A tyrosine on one helix, flanked by glutamates, is the landmark of this site on the target, a phage metallopeptidase domain-containing protein.

Target sequence: MPGRRIMKVNVLGTEYEIKRRSYNEDKDFKKRDIVGYCDVVMKEIVVCNIATYPGYEEESREYHAEIEKQTLRHEIVHAFLAESGLWDNSCTTTGWATNEEMVDWIAIQFPKMIKAFKEAKAI

Starting 67-residue minibinder: RDESDRLVRRRYRAYLKDGRAYIVTIRIRPSSTDARIRFKLANDLRYKLGLDAYPSSFRKELLEVER

In silico complex, binder last:
Amino acid sequence: MPGRRIMKVNVLGTEYEIKRRSYNEDKDFKKRDIVGYCDVVMKEIVVCNIATYPGYEEESREYHAEIEKQTLRHEIVHAFLAESGLWDNSCTTTGWATNEEMVDWIAIQFPKMIKAFKEAKAI
Amino acid sequence: RDESDRLVRRRYRAYLKDGRAYIVTIRIRPSSTDARIRFKLANDLRYKLGLDAYPSSFRKELLEVER
């Protein structure tokens, strides 16, 4: 659904713009070998339209949607960590607040966590 | 234009923490990073096989490249 809406999300008081781009519309996807990114300086999150990403064309529409949602959650987690000051406070060699493995884990597991929180009436 | 970086099919064996190995075939560019490969493998393991996997949670072994 092209041009349907401009999406924004508030991250701890800072507004981020969420953009969708086809693979060929943004050279960073190929150059950095990524499916999305968070630009904390420009306050932008960009998610690739996965159906246009080379190697995903044969996958189902449902698979594409799940990857795009997962990617968006991943980039929003980066925004939260940056806006909370944790990027600047990371003093280990790995910089835990910029640790892609931790961010991936959160992005993958969060739907399960939110379900558990609701079941336990913690939200 | 880089024709040498066309998609290929790669077959991997992924060793998960349940003690089992699973076969996953992906289409990938030869220039793709290990991180990108693991991303695709993990997503296939989760969405196609219903397994609890994320990019760093398994050992992978390349078995075969393109037919």

All structures and outcomes here are computed predictions, untested by experiment. Each mutant carries one swap in the baseline, the best binder so far.

## Mutant 1

Q: Binder loop residue Y54 rests against target W105. Does Y54→M hurt or help predicted binding?

A: It hurts. No reliable pose emerges; flexible methionine may be a poor substitute for a ring against tryptophan.

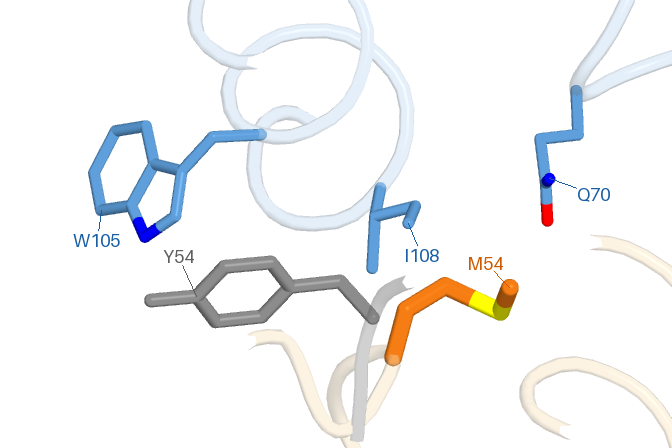
Y54→M overlaid on the earlier pose, old side chain gray and new orange, with target Q70, W105 and I108 in blue. Here and below, any dashes link polar atoms that lie close in one sampled model; the text goes by what most predictions agree on, which may be fewer bonds.

## Mutant 2

Q: Binder loop residue L7 touches target P54 and G55. Does L7→W weaken or strengthen the modelled association?

A: It weakens it. The binder's placement becomes uncertain, perhaps because tryptophan is too bulky beside this target loop.

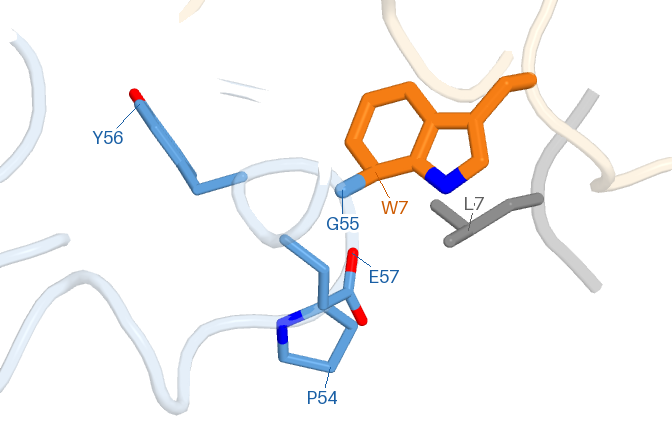
L7→W with target P54, G55, Y56 and E57.

## Mutant 3

Q: K40, on the binder's helix, lies against target Y56. Is predicted binding worse after K40→V?

A: Yes, it is worse, with no dependable pose. Short, branched valine may lack lysine's reach and suit the helix less.

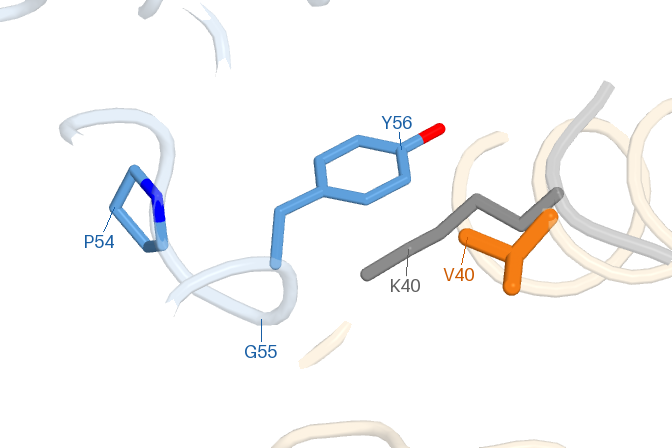
K40→V with target P54, G55 and Y56.

## Mutant 4

Q: K40→Y replaces the same lysine beside target Y56 with a ring. How does this mutant compare with the baseline?

A: It is predicted to bind more weakly. Its contacts are uncertain, but both swaps remove a flexible positive side chain, which plausibly suits this acidic surface.

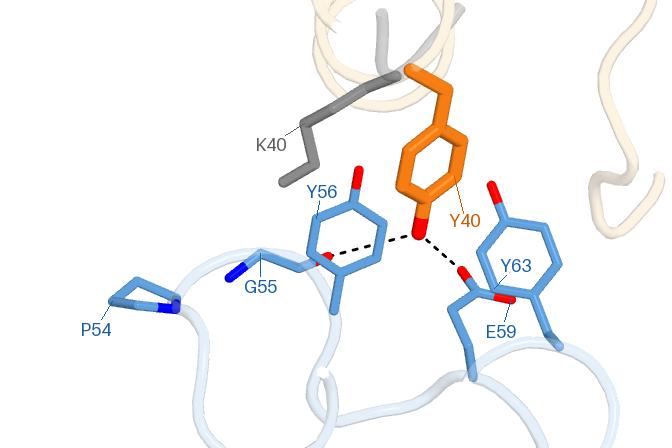
K40→Y with target Y56, E59 and Y63.

## Mutant 5

Q: Binder helix residue Y47 contacts target Y63, E66 and I67 and hydrogen-bonds to Q70. What would Y47→I do?

A: Binding would be expected to weaken. No clear pose forms; isoleucine probably cannot cover the target helix as a flat ring does.

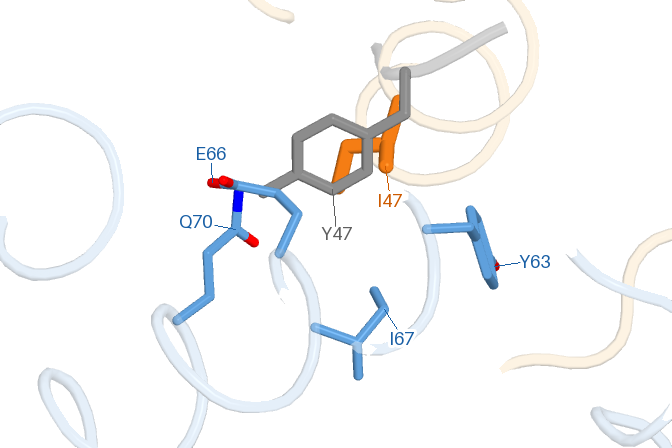
Y47→I with target Y63, E66, I67 and Q70.

## Mutant 6

Q: Binder loop residue T33 nestles against target D33, with backbone and side-chain hydrogen bonds. Does T33→R improve predicted binding?

A: No, it makes it worse and leaves the pose unresolved. Threonine's close fit seems to matter more than an opposite charge.

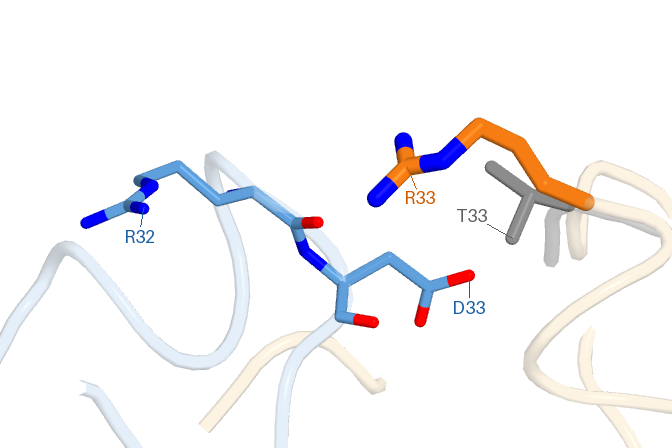
T33→R overlaid on the earlier pose, with target R32 and D33.

## Mutant 7

Q: Y47→L replaces the binder tyrosine facing target Y63, E66, I67 and Q70. Does it help or hurt?

A: It hurts predicted binding, with no trustworthy pose. Leucine suits helices, so the missing ring is a likelier cause than helix disruption.

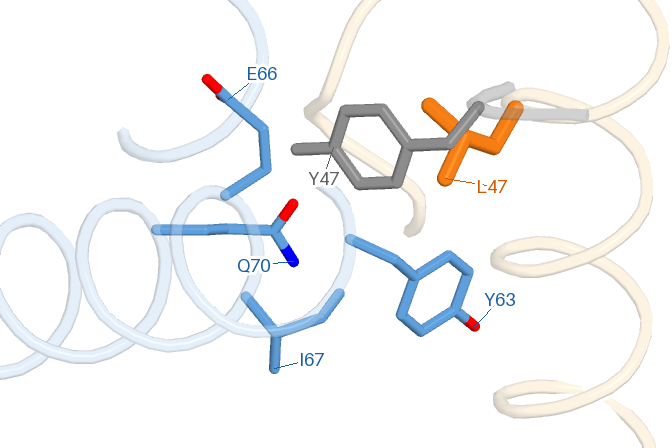
Y47→L overlaid on the earlier pose, with target Y63, E66, I67 and Q70.

## Mutant 8

Q: Binder helix residue R46 hydrogen-bonds to target Q70 and leans on I108. Does R46→A strengthen or weaken the association?

A: It weakens the modelled association, and placement is uncertain. Alanine presumably replaces neither arginine's polar tip nor its long stem.

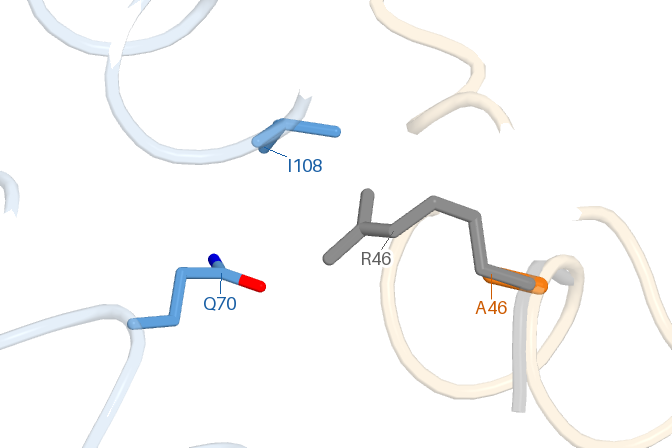
R46→A overlaid on the earlier pose, with target Q70 and I108.

## Mutant 9

Q: Binder Y47 covers target Y63, E66 and I67 and hydrogen-bonds to Q70. Is the binder worse after Y47→F?

A: No, it is predicted to bind better and becomes the baseline. F47 keeps target Y63 and E66, suggesting that the ring matters and the hydroxyl is dispensable. Binder F39 gains target Y56, while binder R27 loses target G55.

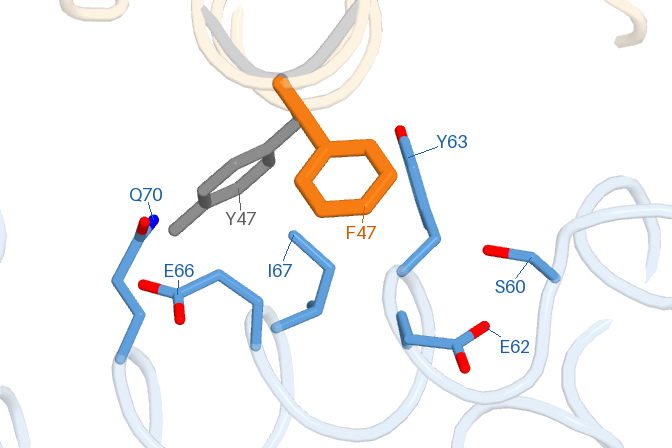
Y47→F with target Y63, E66, I67 and Q70.

## Mutant 10

Q: R27, on the binder's second strand, forms salt bridges with target E57 and E58. How does R27→S compare with the baseline?

A: Predicted binding is far weaker, without a settled pose. Short, neutral serine cannot form those bridges, which probably help position the binder.

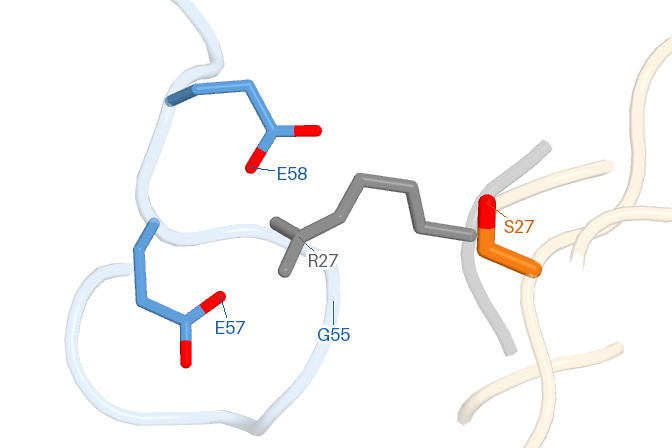
R27→S overlaid on the earlier pose, with target G55, E57 and E58.

## Mutant 11

Q: Binder helix residue N43 touches target I67 and hydrogen-bonds to Q70. Suppose N43→L is introduced: what happens?

A: Binding is expected to weaken greatly. No reliable pose emerges; leucine may give up the hydrogen bond without enough packing in return.

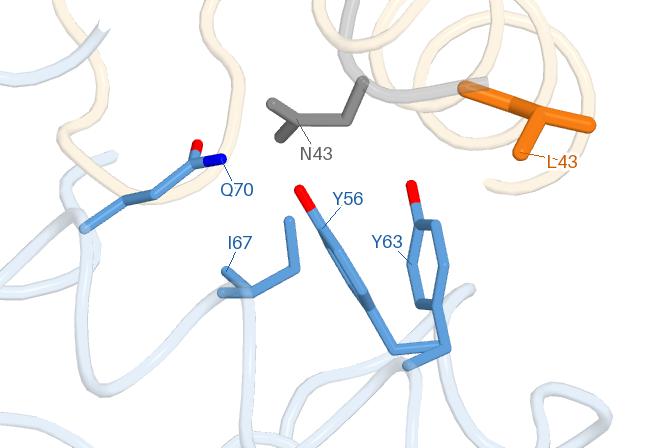
N43→L with target Y56, Y63, I67 and Q70.

## Mutant 12

Q: N43→F replaces the same asparagine beside target I67 and Q70. Does it improve predicted binding?

A: Yes, and the swap is kept. F43 spans target Y63, E66, I67 and Q70, so a broad ring apparently repays the lost hydrogen bond. Binder D5 gains a hydrogen bond to target Y23, while binder R27 and F39 lose target E57 and Y56, respectively.

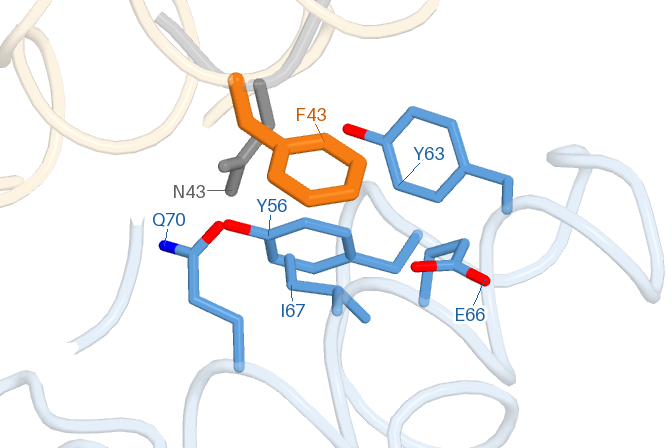
N43→F with target Y63, E66, I67 and Q70.

## Mutant 13

Q: Binder helix residue F39 sits against target V35 and I67. Does F39→K hurt or help?

A: It helps predicted binding and joins the baseline. K39 forms salt bridges with target E100 and D104, suggesting that charge pairing outweighs the old hydrophobic contact. Binder R27 regains target E57, and binder R36 hydrogen-bonds to target Y56.

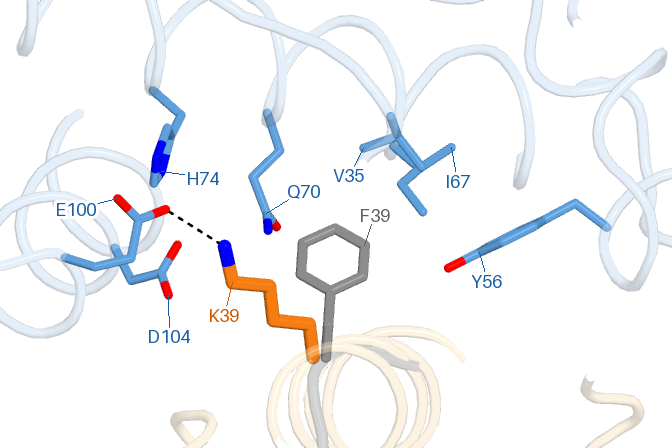
F39→K with target V35, I67, E100 and D104.

## Mutant 14

Q: Binder helix residue K48 forms a salt bridge with target E59 and touches Y63. Does K48→H weaken or strengthen the modelled association?

A: It does neither, so K48 stays. Histidine hydrogen-bonds to target E59 and still touches Y63, apparently an even trade. Binder K40 shifts a hydrogen bond from target G55 to Y63.

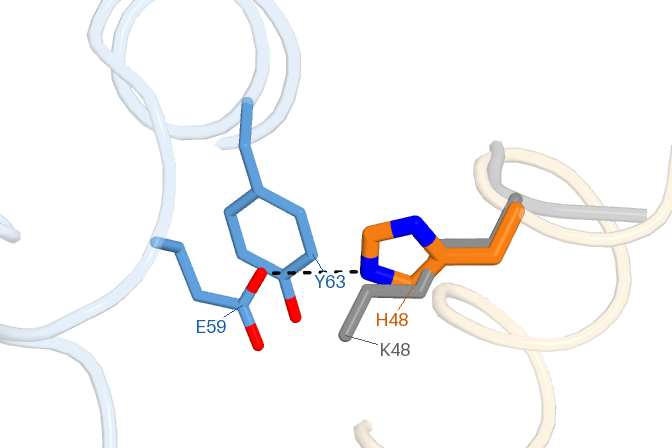
K48→H with target E59 and Y63.

## Mutant 15

Q: Binder L7 still touches target P54 and G55. Is the present baseline a worse binder after L7→W?

A: Yes, predicted binding is far worse. W7 adds target Y53, and binder R9 and R36 gain salt bridges, but binder T33 loses all contact with target D33. The larger ring may shift the binder away from that anchor.

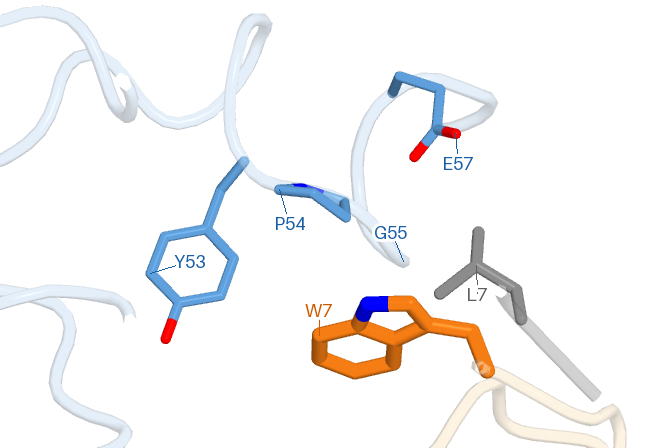
L7→W with target Y53, P54, G55 and E57.

## Mutant 16

Q: Binder loop residue D52 hydrogen-bonds to target Q109. How does the D52→S mutant bind relative to the baseline?

A: More weakly, by prediction. Serine holds no lasting target contact, perhaps for lack of reach. Binder K39 also loses target D104, although binder K40 trades target G55 for E59 and Y63.

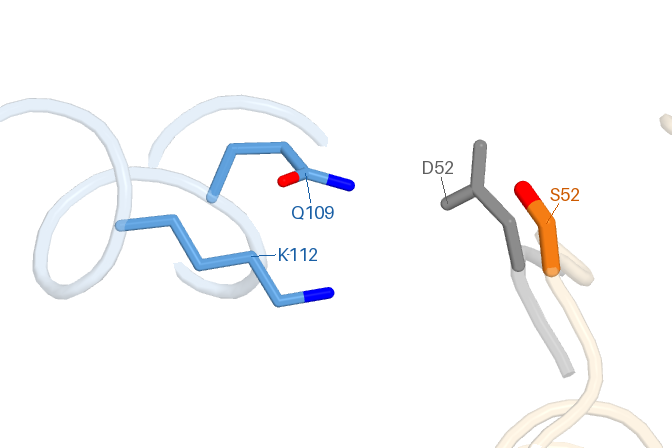
D52→S with target Q109 and K112.

## Mutant 17

Q: A14, on the binder's first strand, has no consistent target contact. What would A14→L do?

A: Binding is expected to improve, and the swap is carried forward. L14 makes no regular contact either, so any effect is probably indirect, perhaps through the binder's own packing. Binder K40 trades target G55 for E59 and Y63, and binder S56 hydrogen-bonds to target E101, while bridges to target E57 and D104 disappear.

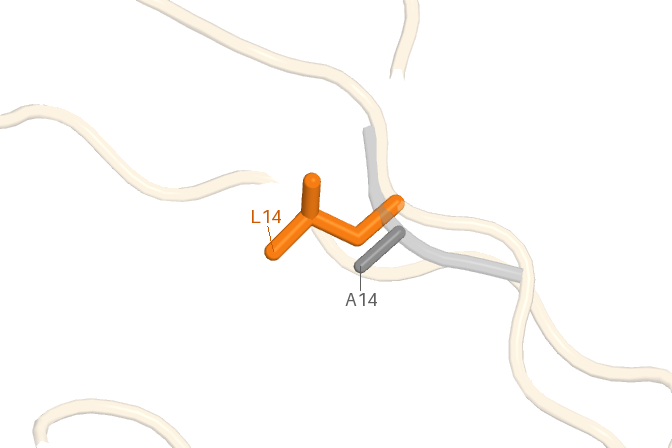
A14→L, with no target residue close enough to draw.

## Mutant 18

Q: Binder F43 covers target Y63, E66, I67 and Q70. Does F43→N improve predicted binding?

A: No, it makes it far worse. Asparagine keeps only target Y63 and I67; binder K39 loses target E100, and binder D5 stops packing against target Y23 and P54. The ring seems to steady the wider interface.

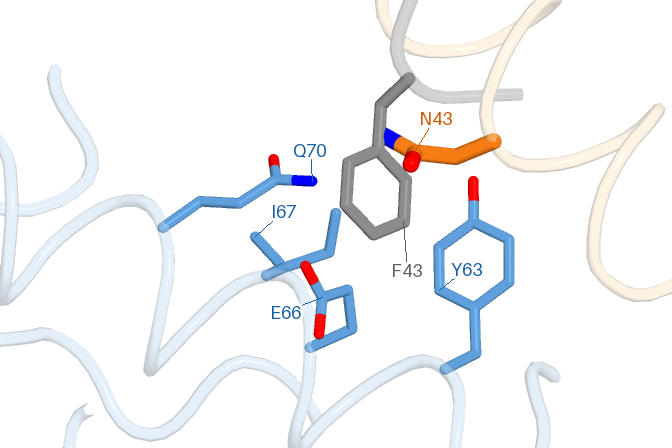
F43→N with target Y63, E66, I67 and Q70.

## Mutant 19

Q: D2, in the binder's N-terminal loop, forms a salt bridge with target K30. Does D2→S hurt or help?

A: It hurts predicted binding. Serine finds no stable partner, and binder D5 loses target Y23 and P54, suggesting that the bridge tethers this whole segment.

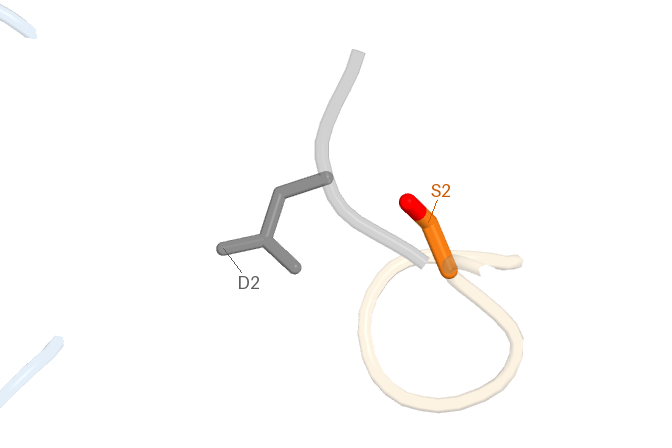
D2→S, with the old binder overlaid on the new pose and no target residue close enough to draw.

## What the predictions favor

The best design is mutant 17, carrying A14→L + F39→K + N43→F + Y47→F. It is predicted to bind far better than the start, with a confidently modelled interface.

Final sequence: RDESDRLVRRRYRLYLKDGRAYIVTIRIRPSSTDARIRKKLAFDLRFKLGLDAYPSSFRKELLEVER

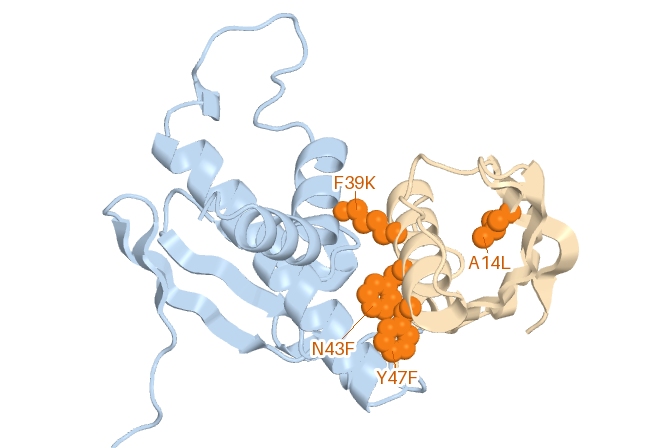
The final complex, target pale blue and binder pale orange, with side chains that differ from the start as orange spheres.

The predictions favor a binder helix with phenylalanines at 43 and 47 against target Y63 and E66. Around them, long positive side chains meet acidic ones: binder R27 pairs with target E58, binder K39 with target E100, and binder K40 and K48 with target E59. Histidine serves about equally at 48, and binder R46 reaches target Q70 and I108.

At the edges, they favor binder D2 beside target K30, binder L7 on target P54, binder T33 on target D33 and binder Y54 on target W105. Binder L14 and D52 are also preferred, though neither keeps a target contact in the final model.

They argue against aliphatic replacements for the binder's central rings, tryptophan at 7, arginine at 33, methionine at 54, and trading the charges at 2, 27, 40, 46 or 52 for neutral side chains.